# Mutating a minibinder against a Thermotogota protein

The starting design was a 65-residue minibinder, modelled with two helices and the loop between them against an acidic patch of its target, a DNA polymerase beta-like N-terminal domain-containing protein from a Thermotogota bacterium.

Target sequence: MEVILLPKFEELAREFEFLAQLVEMIGDNPFKARAYRFAAAKMRERGGEDVTEDAISRLSKEKGVGKAIVEKSRQFLHTGRIEKIEELKSQIPLPLFYLAKKPSIPGRELHRLYCDLKELPPGEIVAVLKEQATELGLENDFFALLEEKISSSN

Starting binder: NPPSTPAEKEENRRRIERVIARGRRGQVSPFALRALRRYIERLGREGQMEPADVERFLREVREVL

Folding the sequences together gives this model.
């Protein structure tokens, strides 16, 4: 049985929320991060709906959803990835990259942590995050994921 | 144990120097400075950094902390 599984807008929304977090972490253009979060909110309104070319075209008609959002949505539809996220993954130490996936951590705090820790080797970044785990809302499953991702990255 | 070329070792020393310089300006948390100290100590134990550099960097971190 062959079933084409399309991504859901809730999944795409999570990607744009993550992208916004990454943009804020590195101190990039705050208007970009705001646009990504706005788009994510619109995508969450469509939650369980399949991401299709037609659905993206309908989304593009929303005021505030510009060409950059549409292009990235199409990247995700066709490849399962947003190229900008992959680009940022190569620029950000892996522990901080995965920290940015936590939507509960404010972008200002992500930026502070990035500036504080970005020059440290990954193992030492993990050690610092463990020391602040309670304050950051990080549990053992987050650190287990990091260990898996770090060991598989090479 | 990762491979370490002379260029990679020099870049690592420059990275440590940048963190210490930022620390002198009050731009690095005590958490990050203590993590840097642990890292320098580990490099010394593993033979990845010259003992003179290890001693110098540990002294410089202590002066910032």
């Amino acid at each position: 049985m062959e079933v084409i599984l399309l991504p859901k807008f809730e999944e795409l929304a999570r990607e744009f929320e993550f992208l916004a977090q990454l943009v804020e972490m590195i101190g990039d253009n705050p208007f970009k991060a705001r646009a990504y979060r706005f788009a994510a909110a619109k995508m969450r309104e469509r939650g369980g709906e399949d991401v299709t070319e037609d659905a993206i075209s309908r989304l593009s008609k929303e005021k505030g959803v510009g060409k950059a959002i549409v292009e990235k949505s199409r990247q995700f539809l066709h490849t399962g990835r947003i190229e900008k996220i992959e680009e940022l993954k190569s620029q950000i130490p892996l522990p901080l990259f995965y920290l940015a996936k936590k939507p509960s951590i404010p972008g200002r705090e992500l930026h502070r942590l990035y500036c504080d820790l970005k020059e440290l080797p990954p193992g030492e970044i993990v050690a610092v995050l463990k020391e602040q785990a309670t304050e950051l809302g990080l549990e053992n499953d987050f650190f287990a994921l990091l260990e898996e991702k770090i060991s598989s990255s090479n | 144990n990762p491979p370490s070329t002379p260029a990679e070792k020099e870049e690592n020393r420059r990275r440590i120097e940048r963190v210490i310089a930022r620390g002198r300006r009050g731009q690095v948390s005590p958490f990050a400075l203590r993590a840097l100290r642990r890292y320098i100590e580990r490099l010394g134990r593993e033979g990845q950094m010259e003992p003179a550099d290890v001693e110098r960097f540990l002294r410089e971190v202590r002066e910032v902390l």

Below, residues numbered above 100 are the target's, and the rest are the binder's. On the binder's first helix, Arg15, Arg18 and Val19 gathered around the target's Glu119, while Arg22 hydrogen-bonded to the Cys115 backbone. Ser29, in the loop, hydrogen-bonded to Asp116. Along the second helix, Phe31 lay against Glu131 and Gln132, Leu36 against Leu120, and Tyr39 against Pro121 and Glu124. Arg38 formed salt bridges with Glu124 and Glu131, and Arg42 with Glu124.

All structures and outcomes here were computed, and none was confirmed by experiment. Each trial mutated the best design so far, the incumbent, and was compared with it.

## Trial 1: R15L

R15L appeared detrimental to predicted binding. Leucine kept arginine's contact with the target's Glu119 and also reached Pro121, but Val19 came away from Glu119 and Phe31 from Gln132. A positive side chain may suit this acidic neighbourhood better than a hydrophobic one, even without a salt bridge. The starting design remained the incumbent.

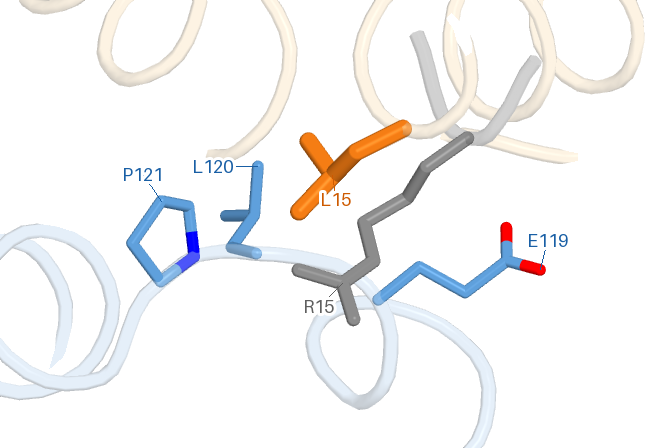
R15L beside the target's Glu119, Leu120 and Pro121, with the old side chain in gray, the new one in orange and target residues in blue. Only one of the repeated predictions is pictured each time, with dashes for its possible hydrogen bonds; the discussion ignores those that don't recur across predictions.

## Trial 2: V28A and F31L

V28A with F31L likely made a tighter binder in the model, and the pair was carried forward. Alanine, like valine, only grazed the target's Asp116. Leucine kept phenylalanine's contact with Gln132 but gave up Glu131. These contacts do not explain the gain, and neither mutation was tried alone.

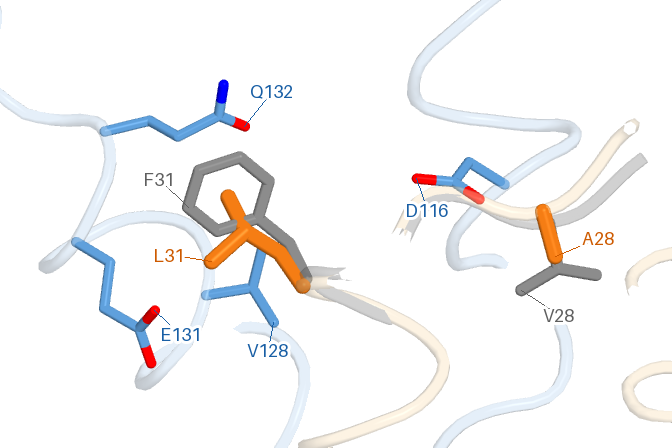
V28A and F31L with the target's Asp116, Val128, Glu131 and Gln132.

## Trial 3: R15Q and L31I

With R15Q and L31I applied, predicted binding was greatly reduced. Glutamine still rested on the target's Glu119, and isoleucine added Val128 to the Gln132 contact. Losing the charge at position 15 may have hurt, as may placing a beta-branched residue in a helix. Both mutations were dropped.

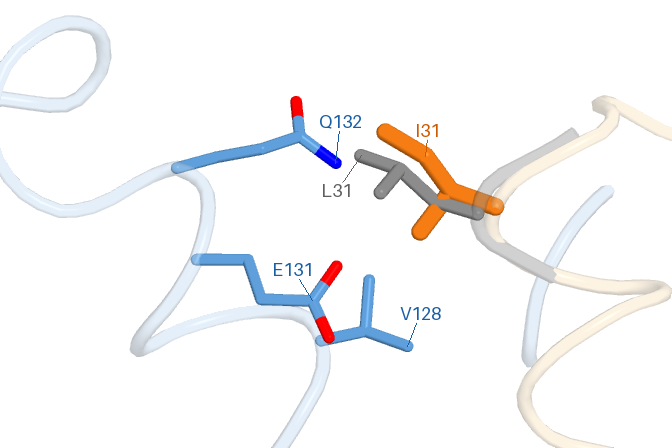
L31I near the target's Val128, Glu131 and Gln132.

## Trial 4: A28K and L31R

A28K with L31R appeared beneficial to predicted binding, giving a new incumbent. Where alanine had hardly reached the target, Lys28 lay along Asp116, hydrogen-bonded to the backbones of Cys115 and Asp116, and formed a salt bridge with Glu119. Arg31 kept the Gln132 contact and added Val128, along with salt bridges to Glu131 and Glu135.

Nearby, Arg22 replaced Arg18 as a salt-bridge partner of Glu119, leaving the Cys115 backbone and approaching the like-charged Lys118. Long, positive side chains plausibly suited this acidic surface, though the gain belonged to the pair.

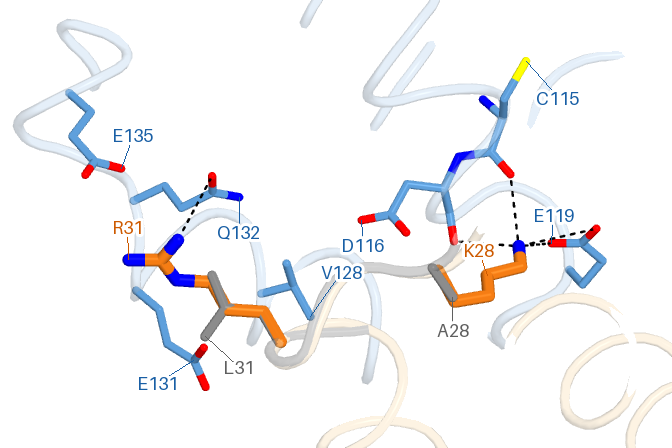
A28K and L31R with the target's Cys115, Asp116, Glu119, Glu131 and Glu135.

## Trial 5: N1D

N1D likely left the modelled binding neither tighter nor looser. Asparagine had no lasting contact with the target, and aspartate merely brushed Asn154. Arg42's salt bridge to Glu124 also disappeared without evident cost. The incumbent stayed.

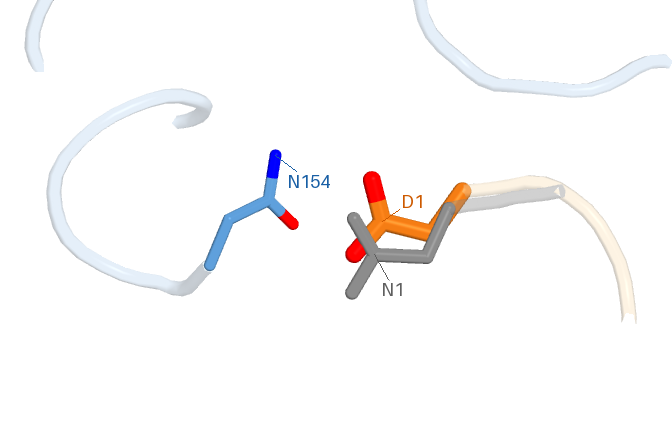
N1D near the target's Asn154.

## Trial 6: R34W and L36W

With R34W and L36W applied, binding was predicted to fall, and neither was kept. Trp34 lost arginine's faint contact with the target's Glu131. Trp36 covered Glu119 as well as Leu120, and Ala35 settled against Leu120, but Arg38 lost its salt bridge to Glu124. The extra bulk may have shifted how the second helix sat.

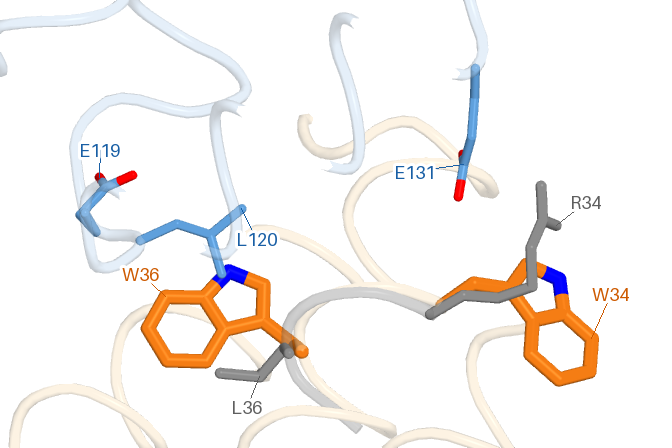
R34W and L36W with the target's Glu119, Leu120 and Glu131.

## Trial 7: R38I

R38I appeared detrimental to predicted binding and was discarded. Arginine had bridged the target's Glu124 and Glu131, whereas the shorter, uncharged isoleucine only skimmed Glu124. As a lone mutation, it gave direct reason to think that arginine's reach and charge mattered here.

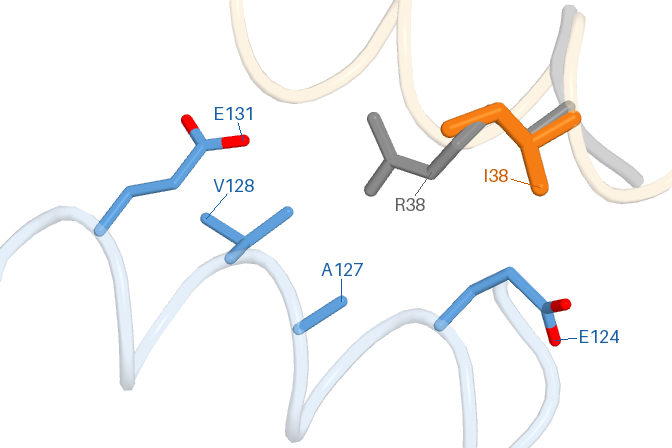
R38I facing the target's Glu124, Ala127, Val128 and Glu131.

## Trial 8: L36F and Y39M

L36F with Y39M likely made a looser binder in the model, so the incumbent stood. Phe36 spread from the target's Leu120 onto Glu119, while Met39 kept tyrosine's contact with Pro121 but lost Glu124. Ala32 and Ala35 also gained contacts. Crowding at 36 or the missing ring at 39 could have outweighed those additions.

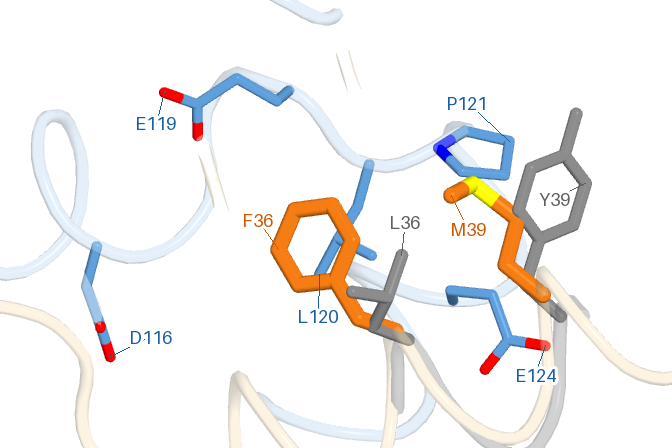
L36F and Y39M with the target's Glu119, Leu120, Pro121 and Glu124.

## Trial 9: R31Y

With R31Y applied, predicted binding was about maintained, and the incumbent kept its arginine. Tyrosine gave up the salt bridges to the target's Glu131 and Glu135 but lay across Val128, Glu131 and Gln132. This suggested that charge was dispensable at 31 when a broad ring covered the site.

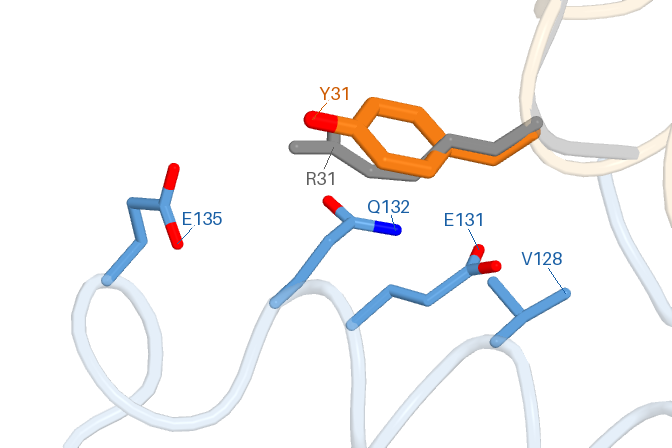
R31Y against the target's Val128, Glu131, Gln132 and Glu135.

## Trial 10: L36V and R38Y

L36V with R38Y appeared strongly detrimental to predicted binding, and both were dropped. The smaller valine still touched the target's Leu120, but Tyr38 found no stable partner in place of Glu124 and Glu131. Arg34 picked up a salt bridge to Glu131, apparently too little to compensate. Valine's poorer fit to a helix may have added to the loss.

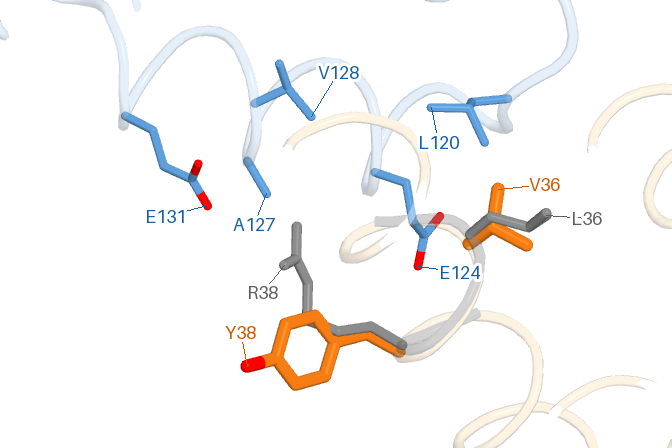
L36V and R38Y with the target's Leu120, Glu124 and Glu131.

## Trial 11: R15T and R38Y

R15T with R38Y likely loosened the modelled binding, leaving the incumbent in place. Thr15 stayed against the target's Glu119. Tyr38 again lost arginine's salt bridges, and Arg34 again turned to Glu131. Both mutations removed positive charge facing glutamates, which plausibly explained the decline.

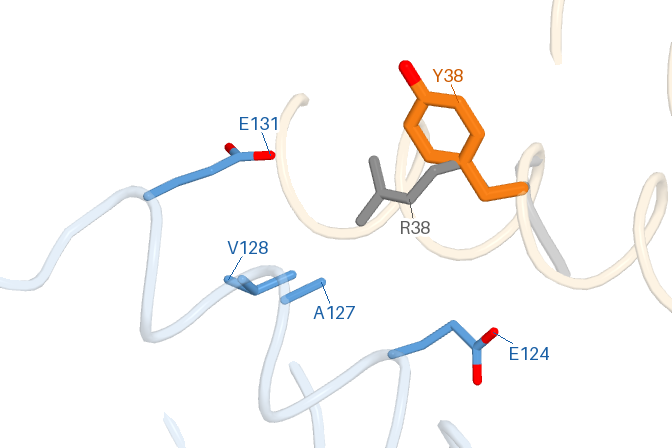
R38Y opposite the target's Glu124, Ala127, Val128 and Glu131.

## Trial 12: S29N and E41R

With S29N and E41R applied, predicted binding dropped sharply, and neither was kept. Position 41 stayed clear of the target. Asn29 still hydrogen-bonded to Asp116, but the bond from the binder's backbone was gone. Lys28 also let go of the Cys115 backbone, and Arg15 and Arg18 replaced Arg22 in pairing with Glu119. A larger residue at 29 may have unseated the loop.

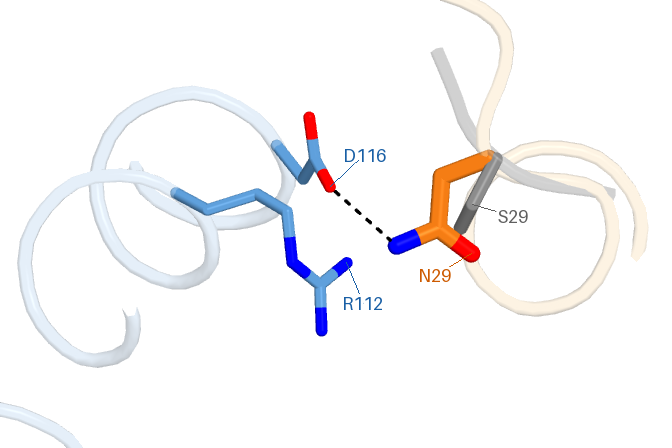
S29N beside the target's Arg112 and Asp116.

## Trial 13: S29R

S29R appeared detrimental to predicted binding and was set aside. Arginine kept the backbone hydrogen bond to the target's Asp116 and replaced serine's side-chain bond with salt bridges to Asp116 and Glu109. It also pressed against the positive Arg112. Repulsion or crowding probably outweighed the new pairings.

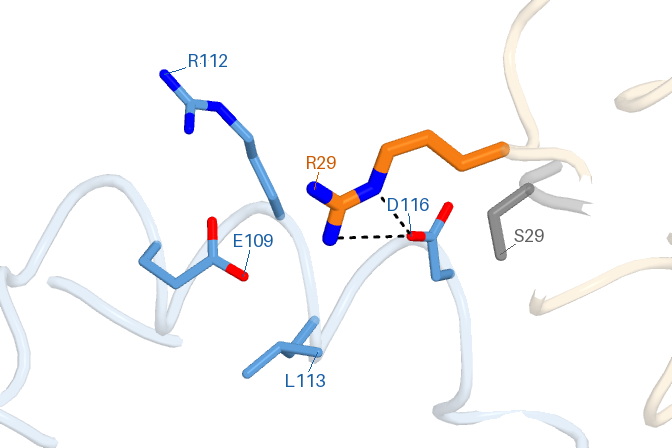
S29R among the target's Glu109, Arg112, Leu113 and Asp116.

## Trial 14: K28R and L36A

K28R with L36A likely made a much looser binder in the model, and the incumbent stayed. Arg28 reproduced lysine's contacts with the target's Cys115, Asp116 and Glu119, while Ala36 scarcely reached Leu120. Lost hydrophobic packing was the more plausible cause, although neither mutation was isolated.

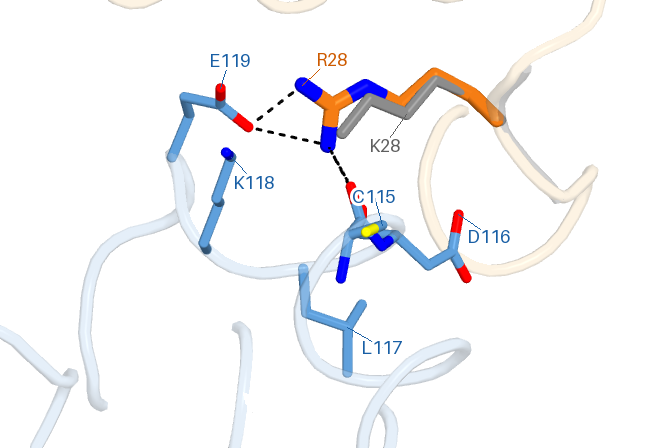
K28R near the target's Cys115, Asp116 and Glu119.

## Trial 15: S29R and A35H

With S29R and A35H applied, predicted binding was greatly reduced, and the pair was dropped. Arg29 again met the target's Arg112 and Asp116, this time without its backbone hydrogen bond. Alanine had lightly touched Leu120, Glu124 and Val128, whereas His35 pushed against Leu117 and Val128. Lys28 lost its hold on Asp116, and Arg31 left Val128. The decline exceeded that of S29R alone, suggesting that histidine was too bulky here.

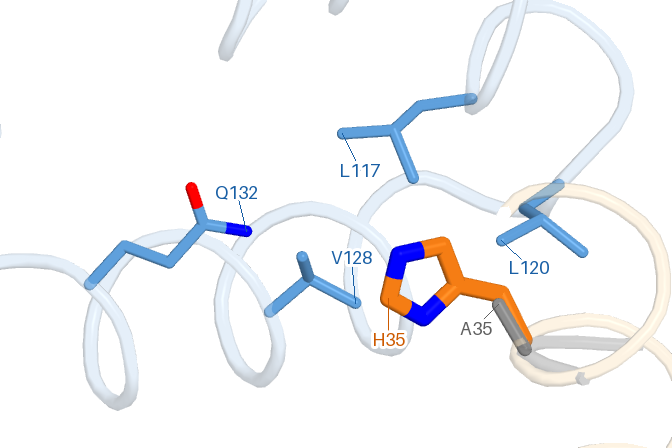
A35H with the target's Leu117, Leu120, Val128 and Gln132, the old binder laid onto the new pose.

## Trial 16: Y39W

Y39W appeared beneficial to predicted binding and became the incumbent. Tryptophan kept tyrosine's contact with the target's Pro121 and exchanged Glu124 for Leu120, while Ala32 came to rest on Asp116. The larger ring probably made a better cover for the hydrophobic leucine and proline.

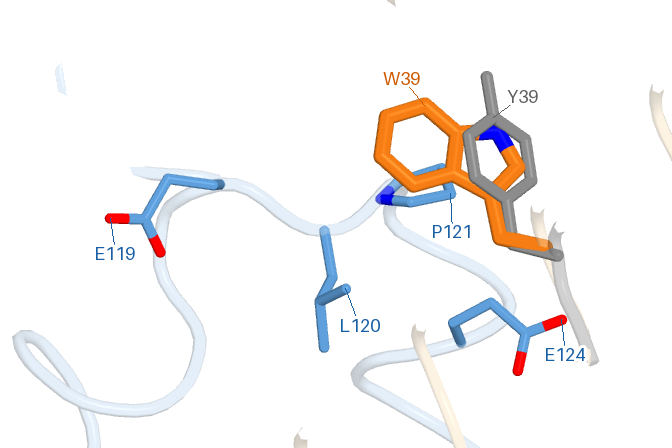
Y39W with the target's Glu119, Leu120, Pro121 and Glu124.

## Trial 17: R15Y and R34Y

R15Y with R34Y likely made a far looser binder in the model, and neither was kept. In the incumbent, Arg15 lay against the target's Glu119 and hydrogen-bonded to its backbone, but Tyr15 hardly met it. Tyr34 lost arginine's slight contact with Glu131. The result fitted a preference for arginine at 15, though position 34 may have contributed.

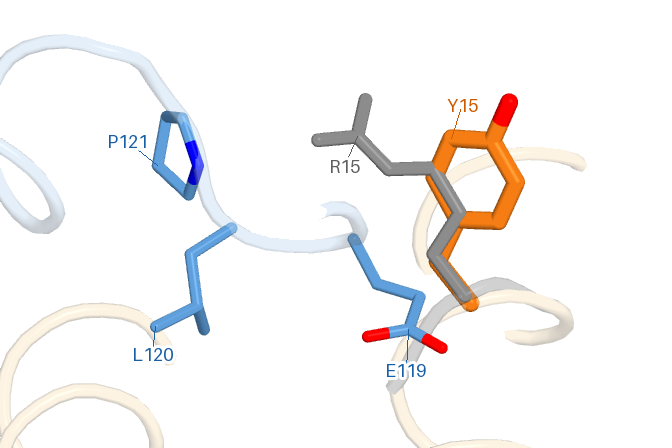
R15Y beside the target's Glu119, Leu120 and Pro121.

## The final design

The best design overall came from trial 16 and differed from the start by V28K, F31R and Y39W. It was predicted to bind far better than the starting design, with a confidently modelled interface.

Final binder: NPPSTPAEKEENRRRIERVIARGRRGQKSPRALRALRRWIERLGREGQMEPADVERFLREVREVL

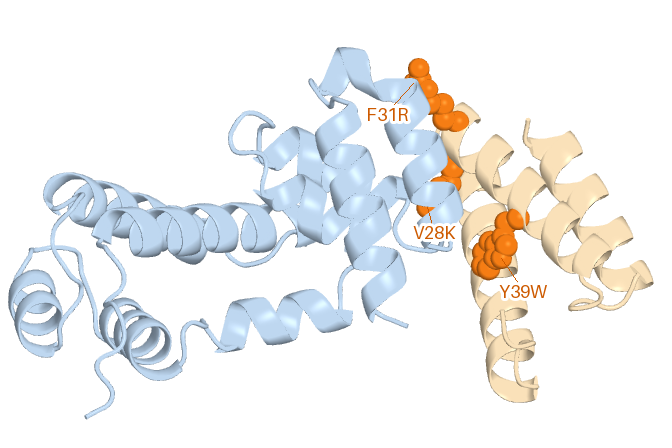
The final complex, with the target in pale blue, the binder in pale orange and the side chains that differ from the start as orange spheres.

## What this target wants

The predictions favored positive side chains around a small hydrophobic centre. On the binder, that meant Arg15 beside the target's Glu119 and Arg38 spanning Glu124 and Glu131, with Arg22 and Arg42 in support. Lys28 linked the Cys115 and Asp116 backbones to Glu119, though its benefit was never isolated. Position 31 did about equally well with arginine or tyrosine over Val128 and Gln132.

At the centre, the models preferred tryptophan at 39 over Leu120 and Pro121, and leucine at 36 against Leu120. Every larger or smaller replacement at 36 fared worse, although always alongside another mutation. Small residues suited the close approaches, with serine at 29 bonding to Asp116 and alanine at 35.

The predictions argued against removing the arginines at 15 and 38, adding bulk at 29 or 35, and pointing a positive charge toward the target's Arg112.